Designing a minibinder against a Bacillales GNAT acetyltransferase

A lone tyrosine sits among the aliphatic side chains and glutamates of a largely helical site on a GNAT family acetyltransferase from Bacillales. This site was the target for a 72-residue minibinder. All structures and changes in binding described here came from computation, not experiment.

Target sequence: MDYKIISTLDEQQIIELYELYQQEWWTNTRKLEDIIVMLEHTDILIGICDNITNRLIGFIRVLSDFVYKALIFDVIIHEEYQGNGLGRVLLDQVTTHPKLQSVQHLELYCKSDKISLYEKWGFTNEIGDIQLMRKTGK

Starting binder: NEMIEVLKIAAERLLESHKERIEEHPIDKEEIKALVKEIEEAEKKAKTEEDYRKVQAMLIKLLRMILKVIKR

Folding the sequences together gives this model.
Amino acid sequence: MDYKIISTLDEQQIIELYELYQQEWWTNTRKLEDIIVMLEHTDILIGICDNITNRLIGFIRVLSDFVYKALIFDVIIHEEYQGNGLGRVLLDQVTTHPKLQSVQHLELYCKSDKISLYEKWGFTNEIGDIQLMRKTGK
Amino acid sequence: NEMIEVLKIAAERLLESHKERIEEHPIDKEEIKALVKEIEEAEKKAKTEEDYRKVQAMLIKLLRMILKVIKR
């Protein structure tokens, strides 16, 4: 499959990210103006573009202090391009990223049926007696 | 164009929810108004797919301008 990897989004690609977010139930309520703010505060992003159409077809983003934690968000592959190993490309790009090699922990959230998938990159859900505490805003 | 409408709604939401903040910056407010007028004129003249992509890019620039004012 002929694709290229990008690390910044231009105006058209921000629009295409918005469209990609409409694909998933957990991102389809995101407002475009909030996505612009989100991107301004994103420490690392990786996009995959189809080389023929220049369409954004894959996305992953990371928040990190570059010392203790890196939290991976929004692993999305365009539905028409799924099954082509692009998820592997995104995870490989993040887990081998030069800026993240000294970070103490790389972390993500996933459904329980995805645990075995992420274990292929060395993630584990066996991290001790730690619970997620959430306060819902507004 | 459906995406242009999405972008316009986004701009309207920001302008409405931060109206008081924007009023504190009258020079920037006038720049926002000028870009809105420029976008409206560009949309009226748009005929090709490339023209509509340019309108979309202008709307992204508008959103960035508004967001920058809000942060001040």
């Amino acid at each position: 499959m002929d694709y290229k990897i990008i690390s910044t989004l231009d105006e058209q690609q921000i629009i295409e990210l918005y469209e990609l977010y409409q694909q998933e139930w957990w991102t389809n309520t995101r407002k475009l103006e909030d996505i612009i703010v989100m991107l301004e505060h994103t420490d690392i992003l990786i996009g995959i573009c189809d080389n023929i159409t220049n369409r954004l077809i894959g996305f992953i983003r990371v928040l990190s202090d570059f010392v203790y934690k890196a939290l991976i968000f929004d692993v999305i592959i365009h539905e028409e391009y799924q099954g082509n190993g692009l998820g592997r490309v995104l995870l490989d790009q993040v887990t081998t990223h030069p800026k993240l090699q000294s970070v103490q922990h790389l972390e993500l959230y996933c459904k329980s049926d995805k645990i075995s998938l992420y274990e292929k990159w060395g993630f584990t859900n066996e991290i001790g007696d730690i619970q997620l505490m959430r306060k819902t805003g507004k | 164009n459906e995406m242009i409408e999405v972008l316009k709604i986004a701009a309207e939401r920001l302008l409405e929810s931060h109206k008081e903040r924007i009023e504190e910056h009258p020079i920037d407010k006038e720049e926002i108004k000028a870009l809105v007028k420029e976008i409206e004129e560009a949309e009226k003249k748009a005929k090709t797919e490339e023209d509509y992509r340019k309108v979309q890019a202008m709307l992204i620039k508008l959103l960035r301008m508004i967001l920058k004012v809000i942060k001040r």

From the binder's first helix, Met3, Val6 and Leu7 met the target's Ile15, Tyr18, Glu19 and Leu32, while Ala10, Arg13 and Leu14 gathered around target Glu33. From the third helix, Ile60, Leu63 and Leu67 covered the target's Ile15, Ile36 and Val37, and Arg64 and Lys71 paired with target Glu11 and Glu40. Each mutant was built on and compared with the best design so far, called the reference.

The A57L change was predicted to be tolerated, with no clear gain. Binder Ala57 had only grazed target Glu11, whereas leucine lay against Glu11 and Gln12. However, binder Gln56 lost contact with target Ile15, perhaps offsetting the added packing. The starting design remained the reference.

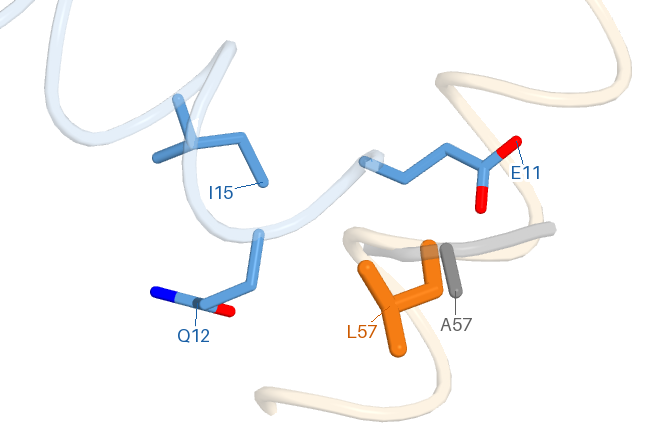
A57L beside target Glu11, Gln12 and Ile15, with the old side chain in gray, the new one in orange and target residues in blue. Here and below, any dashes link polar atoms that lie close in one sampled model; only those that persist from model to model count as bonds in the text.

R13K was predicted to weaken binding. Binder Arg13 had formed a salt bridge with target Glu33 while resting against the like-charged Lys31. With lysine, no reliable binding arrangement emerged. Positive charge alone was apparently insufficient, and arginine's longer reach and broad guanidinium group may have mattered.

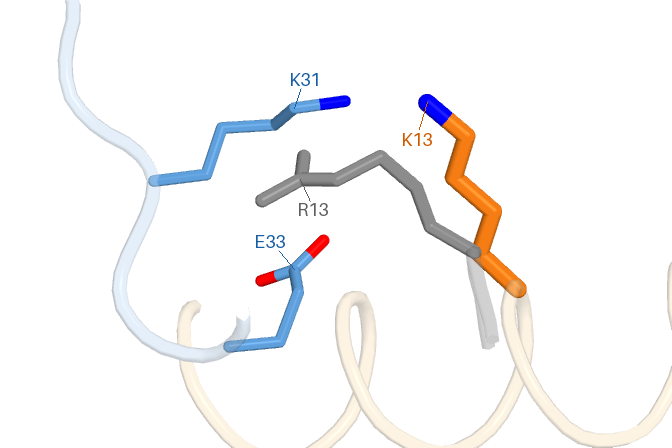
R13K with target Lys31 and Glu33.

The R13Y mutant underperformed in silico. Tyrosine removed the repulsion from target Lys31 but could not form the salt bridge with Glu33, and the binder's placement became uncertain. Arg13 was retained.

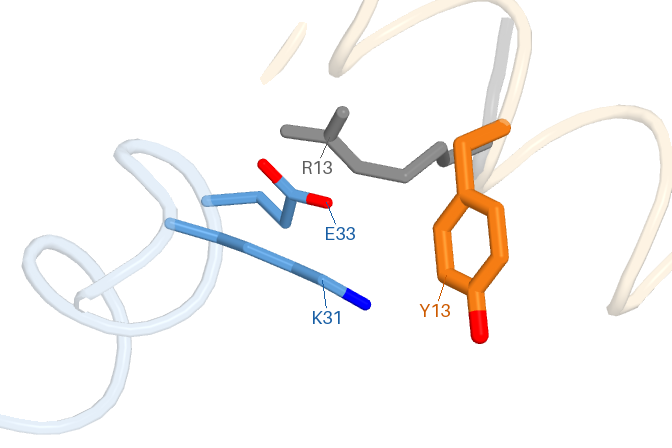
R13Y overlaid on the reference pose, with target Lys31 and Glu33.

R13E + K61R + L67F was expected to reduce affinity. It put a negative charge near target Glu33, altered a lysine with no stable target contact, and set a ring where leucine had met target Ile36 and Val37. No dependable complex resulted. Charge reversal was a plausible cause, though the changes could not be separated.

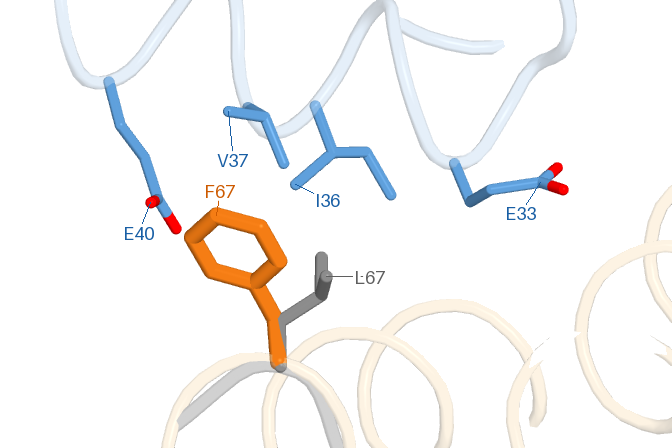
L67F overlaid on the reference pose, with target Glu33, Ile36, Val37 and Glu40.

With L67A, the modelled interface improved. Leucine had touched target Ile36 and Val37, whereas alanine touched Val37 and Glu40. On the binder's first helix, Ala10 gained contact with target Leu32, Arg13 packed against Glu33 instead of Lys31, and Leu14 reached Val37. The smaller side chain may have let the binder settle more snugly, outweighing the loss of the Lys71 salt bridge to target Glu40 and of Met3's contact with target Glu19. This mutant became the reference.

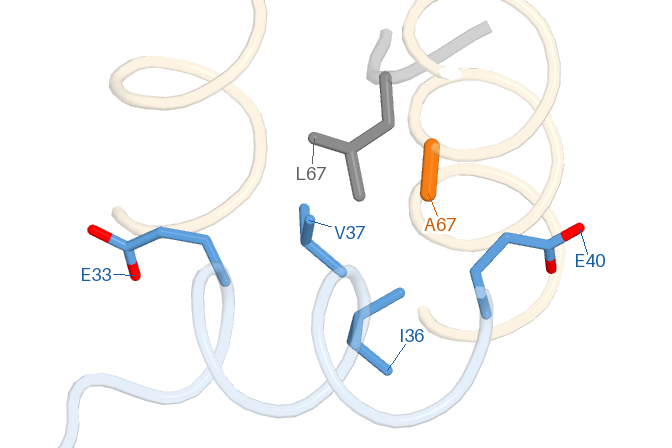
L67A with target Glu33, Ile36, Val37 and Glu40.

M3Q was predicted to be severely damaging. Binder Met3 had lain against target Ile15 and Tyr18, and the mutant could not be placed with confidence. Glutamine is similar in length, but its polar amide probably suited this hydrophobic surface poorly.

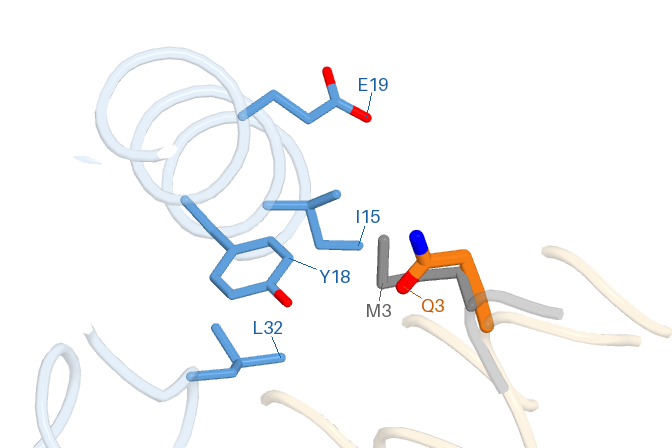
M3Q with target Ile15, Tyr18, Glu19 and Leu32.

M3A + K61D + R64N was expected to reduce affinity sharply. In the reference, binder Lys61 touched target Glu11, while Arg64 formed a salt bridge with Glu11, packed against Ile14 and hydrogen-bonded to the backbone of Leu9. The mutant, which had no well-defined pose, replaced these positive charges with an acid and a short amide, and also trimmed the hydrophobic side chain at position 3. Any of these could have contributed.

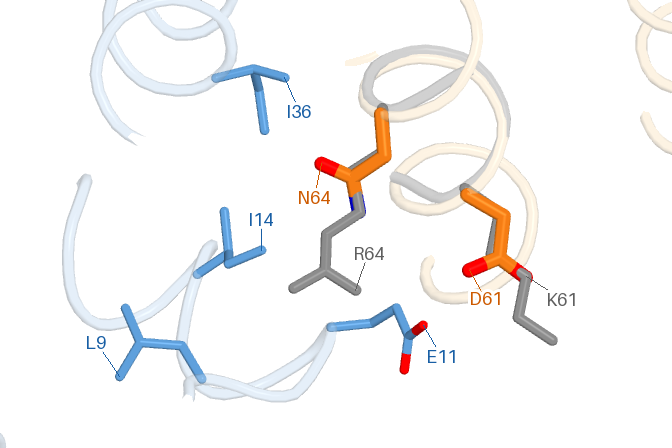
R64N and K61D overlaid on the reference pose, with target Leu9, Glu11, Ile14 and Ile36.

The modelled interface deteriorated greatly with L14Y + L63V + R64I. Tyrosine added bulk where binder Leu14 had met target Glu33 and Val37, valine shortened the side chain facing target Ile36, and isoleucine could supply none of Arg64's polar interactions. No trustworthy arrangement remained to show which mattered most.

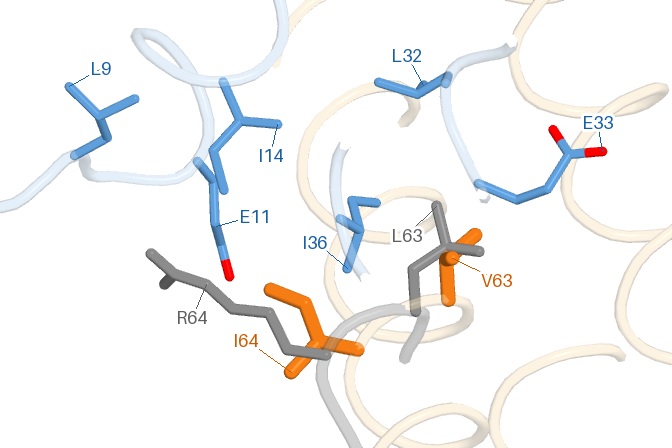
R64I and L63V with target Leu9, Glu11, Ile14, Leu32, Glu33 and Ile36.

A10H was predicted to weaken binding substantially. The methyl group of binder Ala10 had fitted against target Leu32 and Glu33. With histidine the pose became uncertain, suggesting that there was too little room for a ring.

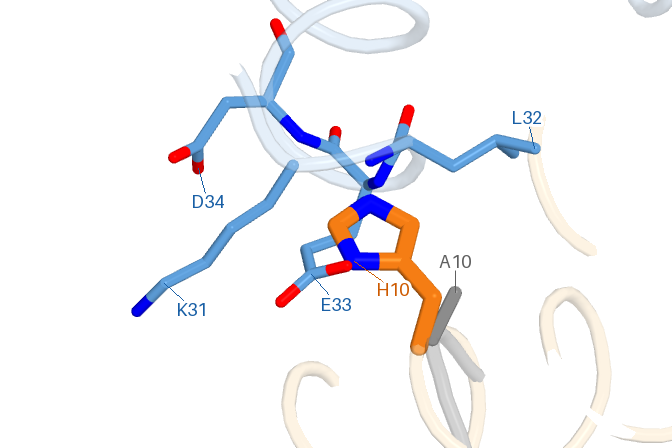
A10H overlaid on the reference pose, with target Lys31, Leu32, Glu33 and Asp34.

The M3L + L14F + L63I mutant underperformed badly in silico. All three binder positions stayed hydrophobic, yet no convincing complex formed. Branching or extra bulk may have spoiled the fit against target Ile15 and Tyr18, Glu33 and Val37, or Ile36, respectively. Shape seemed to matter as well as hydrophobicity.

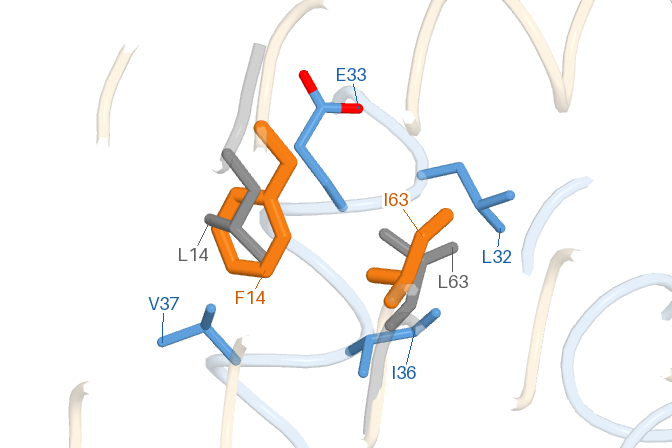
L63I and L14F with target Leu32, Glu33, Ile36 and Val37.

L7M + A57G + A67L was predicted to be highly damaging. Met7 kept leucine's contact with target Leu32 and added Ile15, while Gly57 nearly lost alanine's contact with target Glu11. Leu67 returned to target Ile36 and Val37, and the first helix gave up the contacts gained with L67A, with Arg13 again resting on target Lys31. This agreed with a preference for alanine at position 67, although glycine could also have destabilized the third helix.

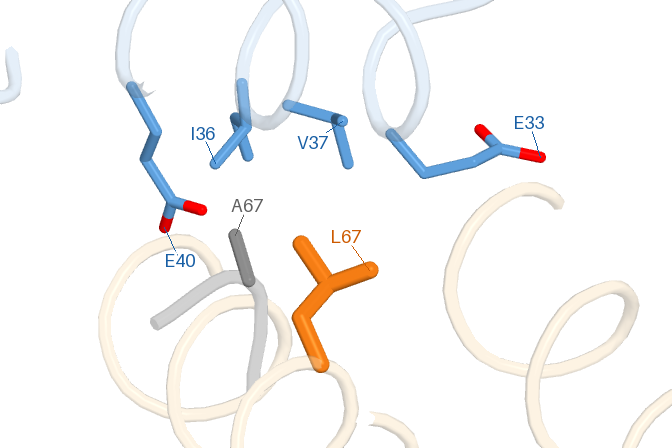
A67L with target Glu33, Ile36, Val37 and Glu40.

R64H was expected to reduce affinity markedly. Histidine is shorter than arginine and mostly uncharged, so it probably could not both pair with target Glu11 and reach the Leu9 backbone. The binder no longer had a dependable placement, and this single change pointed directly to the importance of Arg64.

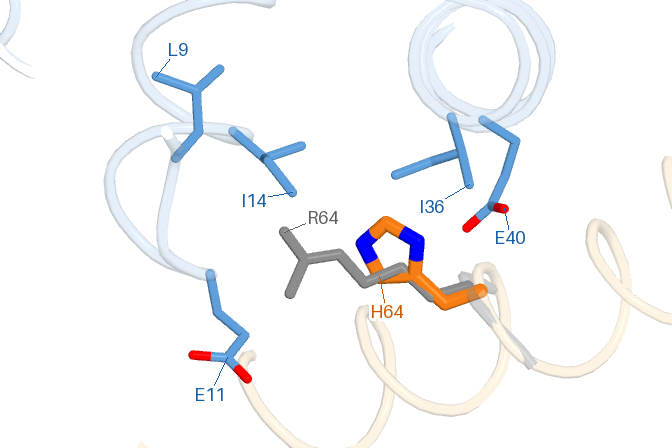
R64H with target Leu9, Glu11, Ile14, Ile36 and Glu40.

With L7E + I60R + K61R, the modelled interface deteriorated severely. Binder Leu7 had covered target Leu32, and Ile60 had lain across target Glu11, Ile14 and Ile15. Placing charges on these largely nonpolar surfaces seemed a likelier cause than the conservative change beside Glu11 at position 61, but no reliable pose was available to confirm this.

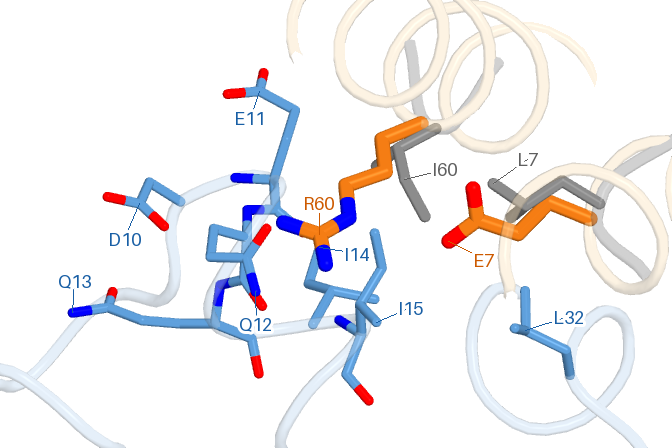
I60R and L7E overlaid on the reference pose, with target Asp10, Glu11, Gln12, Gln13, Ile14, Ile15 and Leu32.

R13Y + L14K + R64Y was predicted to weaken binding drastically. It removed the arginines that paired with target Glu33 and Glu11 and put a charge where leucine had touched target Val37. The resulting uncertain pose was consistent with the single changes at binder positions 13 and 64, leaving the effect of Lys14 unresolved.

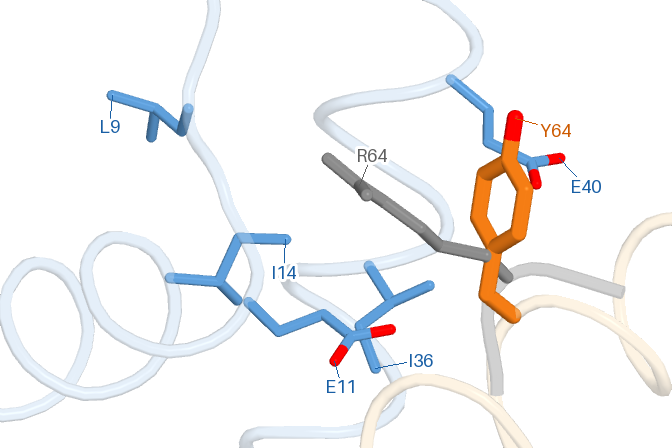
R64Y with target Leu9, Glu11, Ile14, Ile36 and Glu40.

The L63F mutant underperformed by a wide margin in silico. Binder Leu63 had rested against target Ile36, and phenylalanine gave no credible complex. Its broad, rigid ring was probably hard to accommodate there. The L67A design remained the reference.

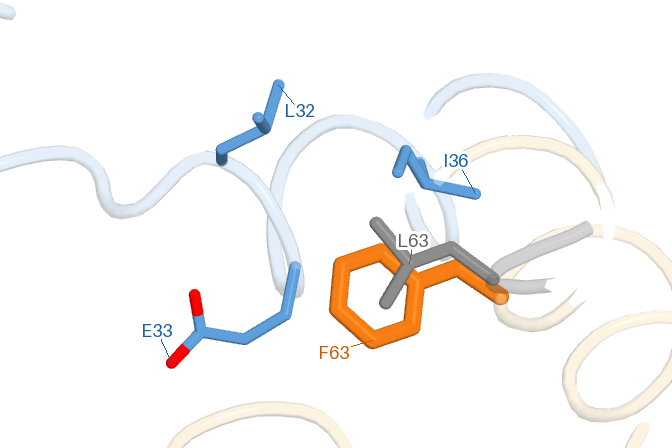
L63F with target Leu32, Glu33 and Ile36.

V6L + I60V + L63M was predicted to strengthen binding. Leu6 kept valine's contact with target Tyr18 and extended to Leu32. The smaller Val60 still touched target Glu11, Ile14 and Ile15, and Met63 spread beyond target Ile36 to Leu32 and Glu33, perhaps because a flexible, unbranched chain could follow the surface. Meanwhile, binder Met3, Ala10 and Leu14 lost contact with target Tyr18, Leu32 and Val37, respectively. No change could be credited individually, and all three were carried forward.

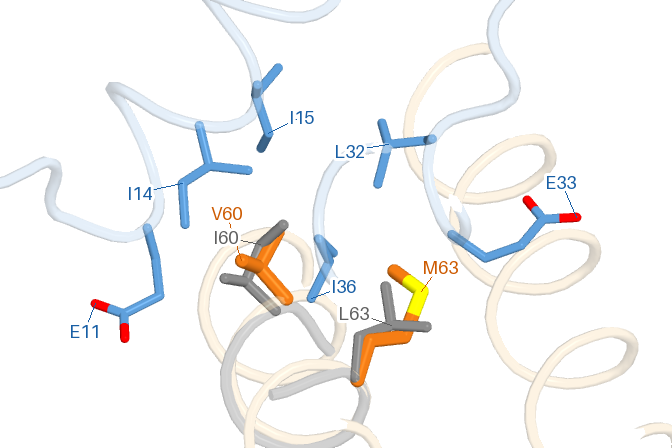
I60V and L63M with target Glu11, Ile14, Ile15, Leu32, Glu33 and Ile36.

This mutant was the best design overall, differing from the start by V6L + I60V + L63M + L67A. It far outperformed the starting binder in silico, and its interface was modelled with confidence.

Final binder: NEMIELLKIAAERLLESHKERIEEHPIDKEEIKALVKEIEEAEKKAKTEEDYRKVQAMLVKLMRMIAKVIKR

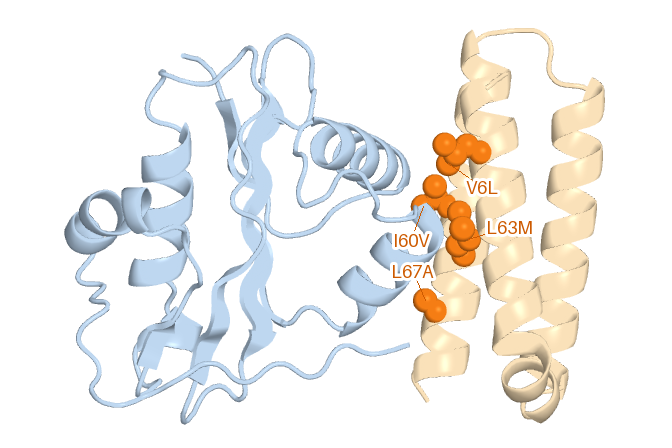
The final complex, with the target in pale blue, the binder in pale orange and side chains that differ from the start as orange spheres.

The predictions favored a closely fitted aliphatic core flanked by arginines. Binder Arg13 and Arg64 paired with target Glu33 and Glu11, and no mutant replacing either held up. Between them, Met3, Leu6, Leu7, Val60 and Met63 covered the target's Ile14, Ile15, Tyr18, Leu32 and Ile36, while Leu14 lay against Glu33. Small alanines suited binder positions 10 and 67. At the rim, binder Lys61, Lys68 and Lys71 met target Glu11, Glu40 and His41, though their individual value was not established. The clearest things to avoid were a polar amide at position 3, rings at positions 10 and 63, leucine's bulk at position 67, and the loss of either arginine.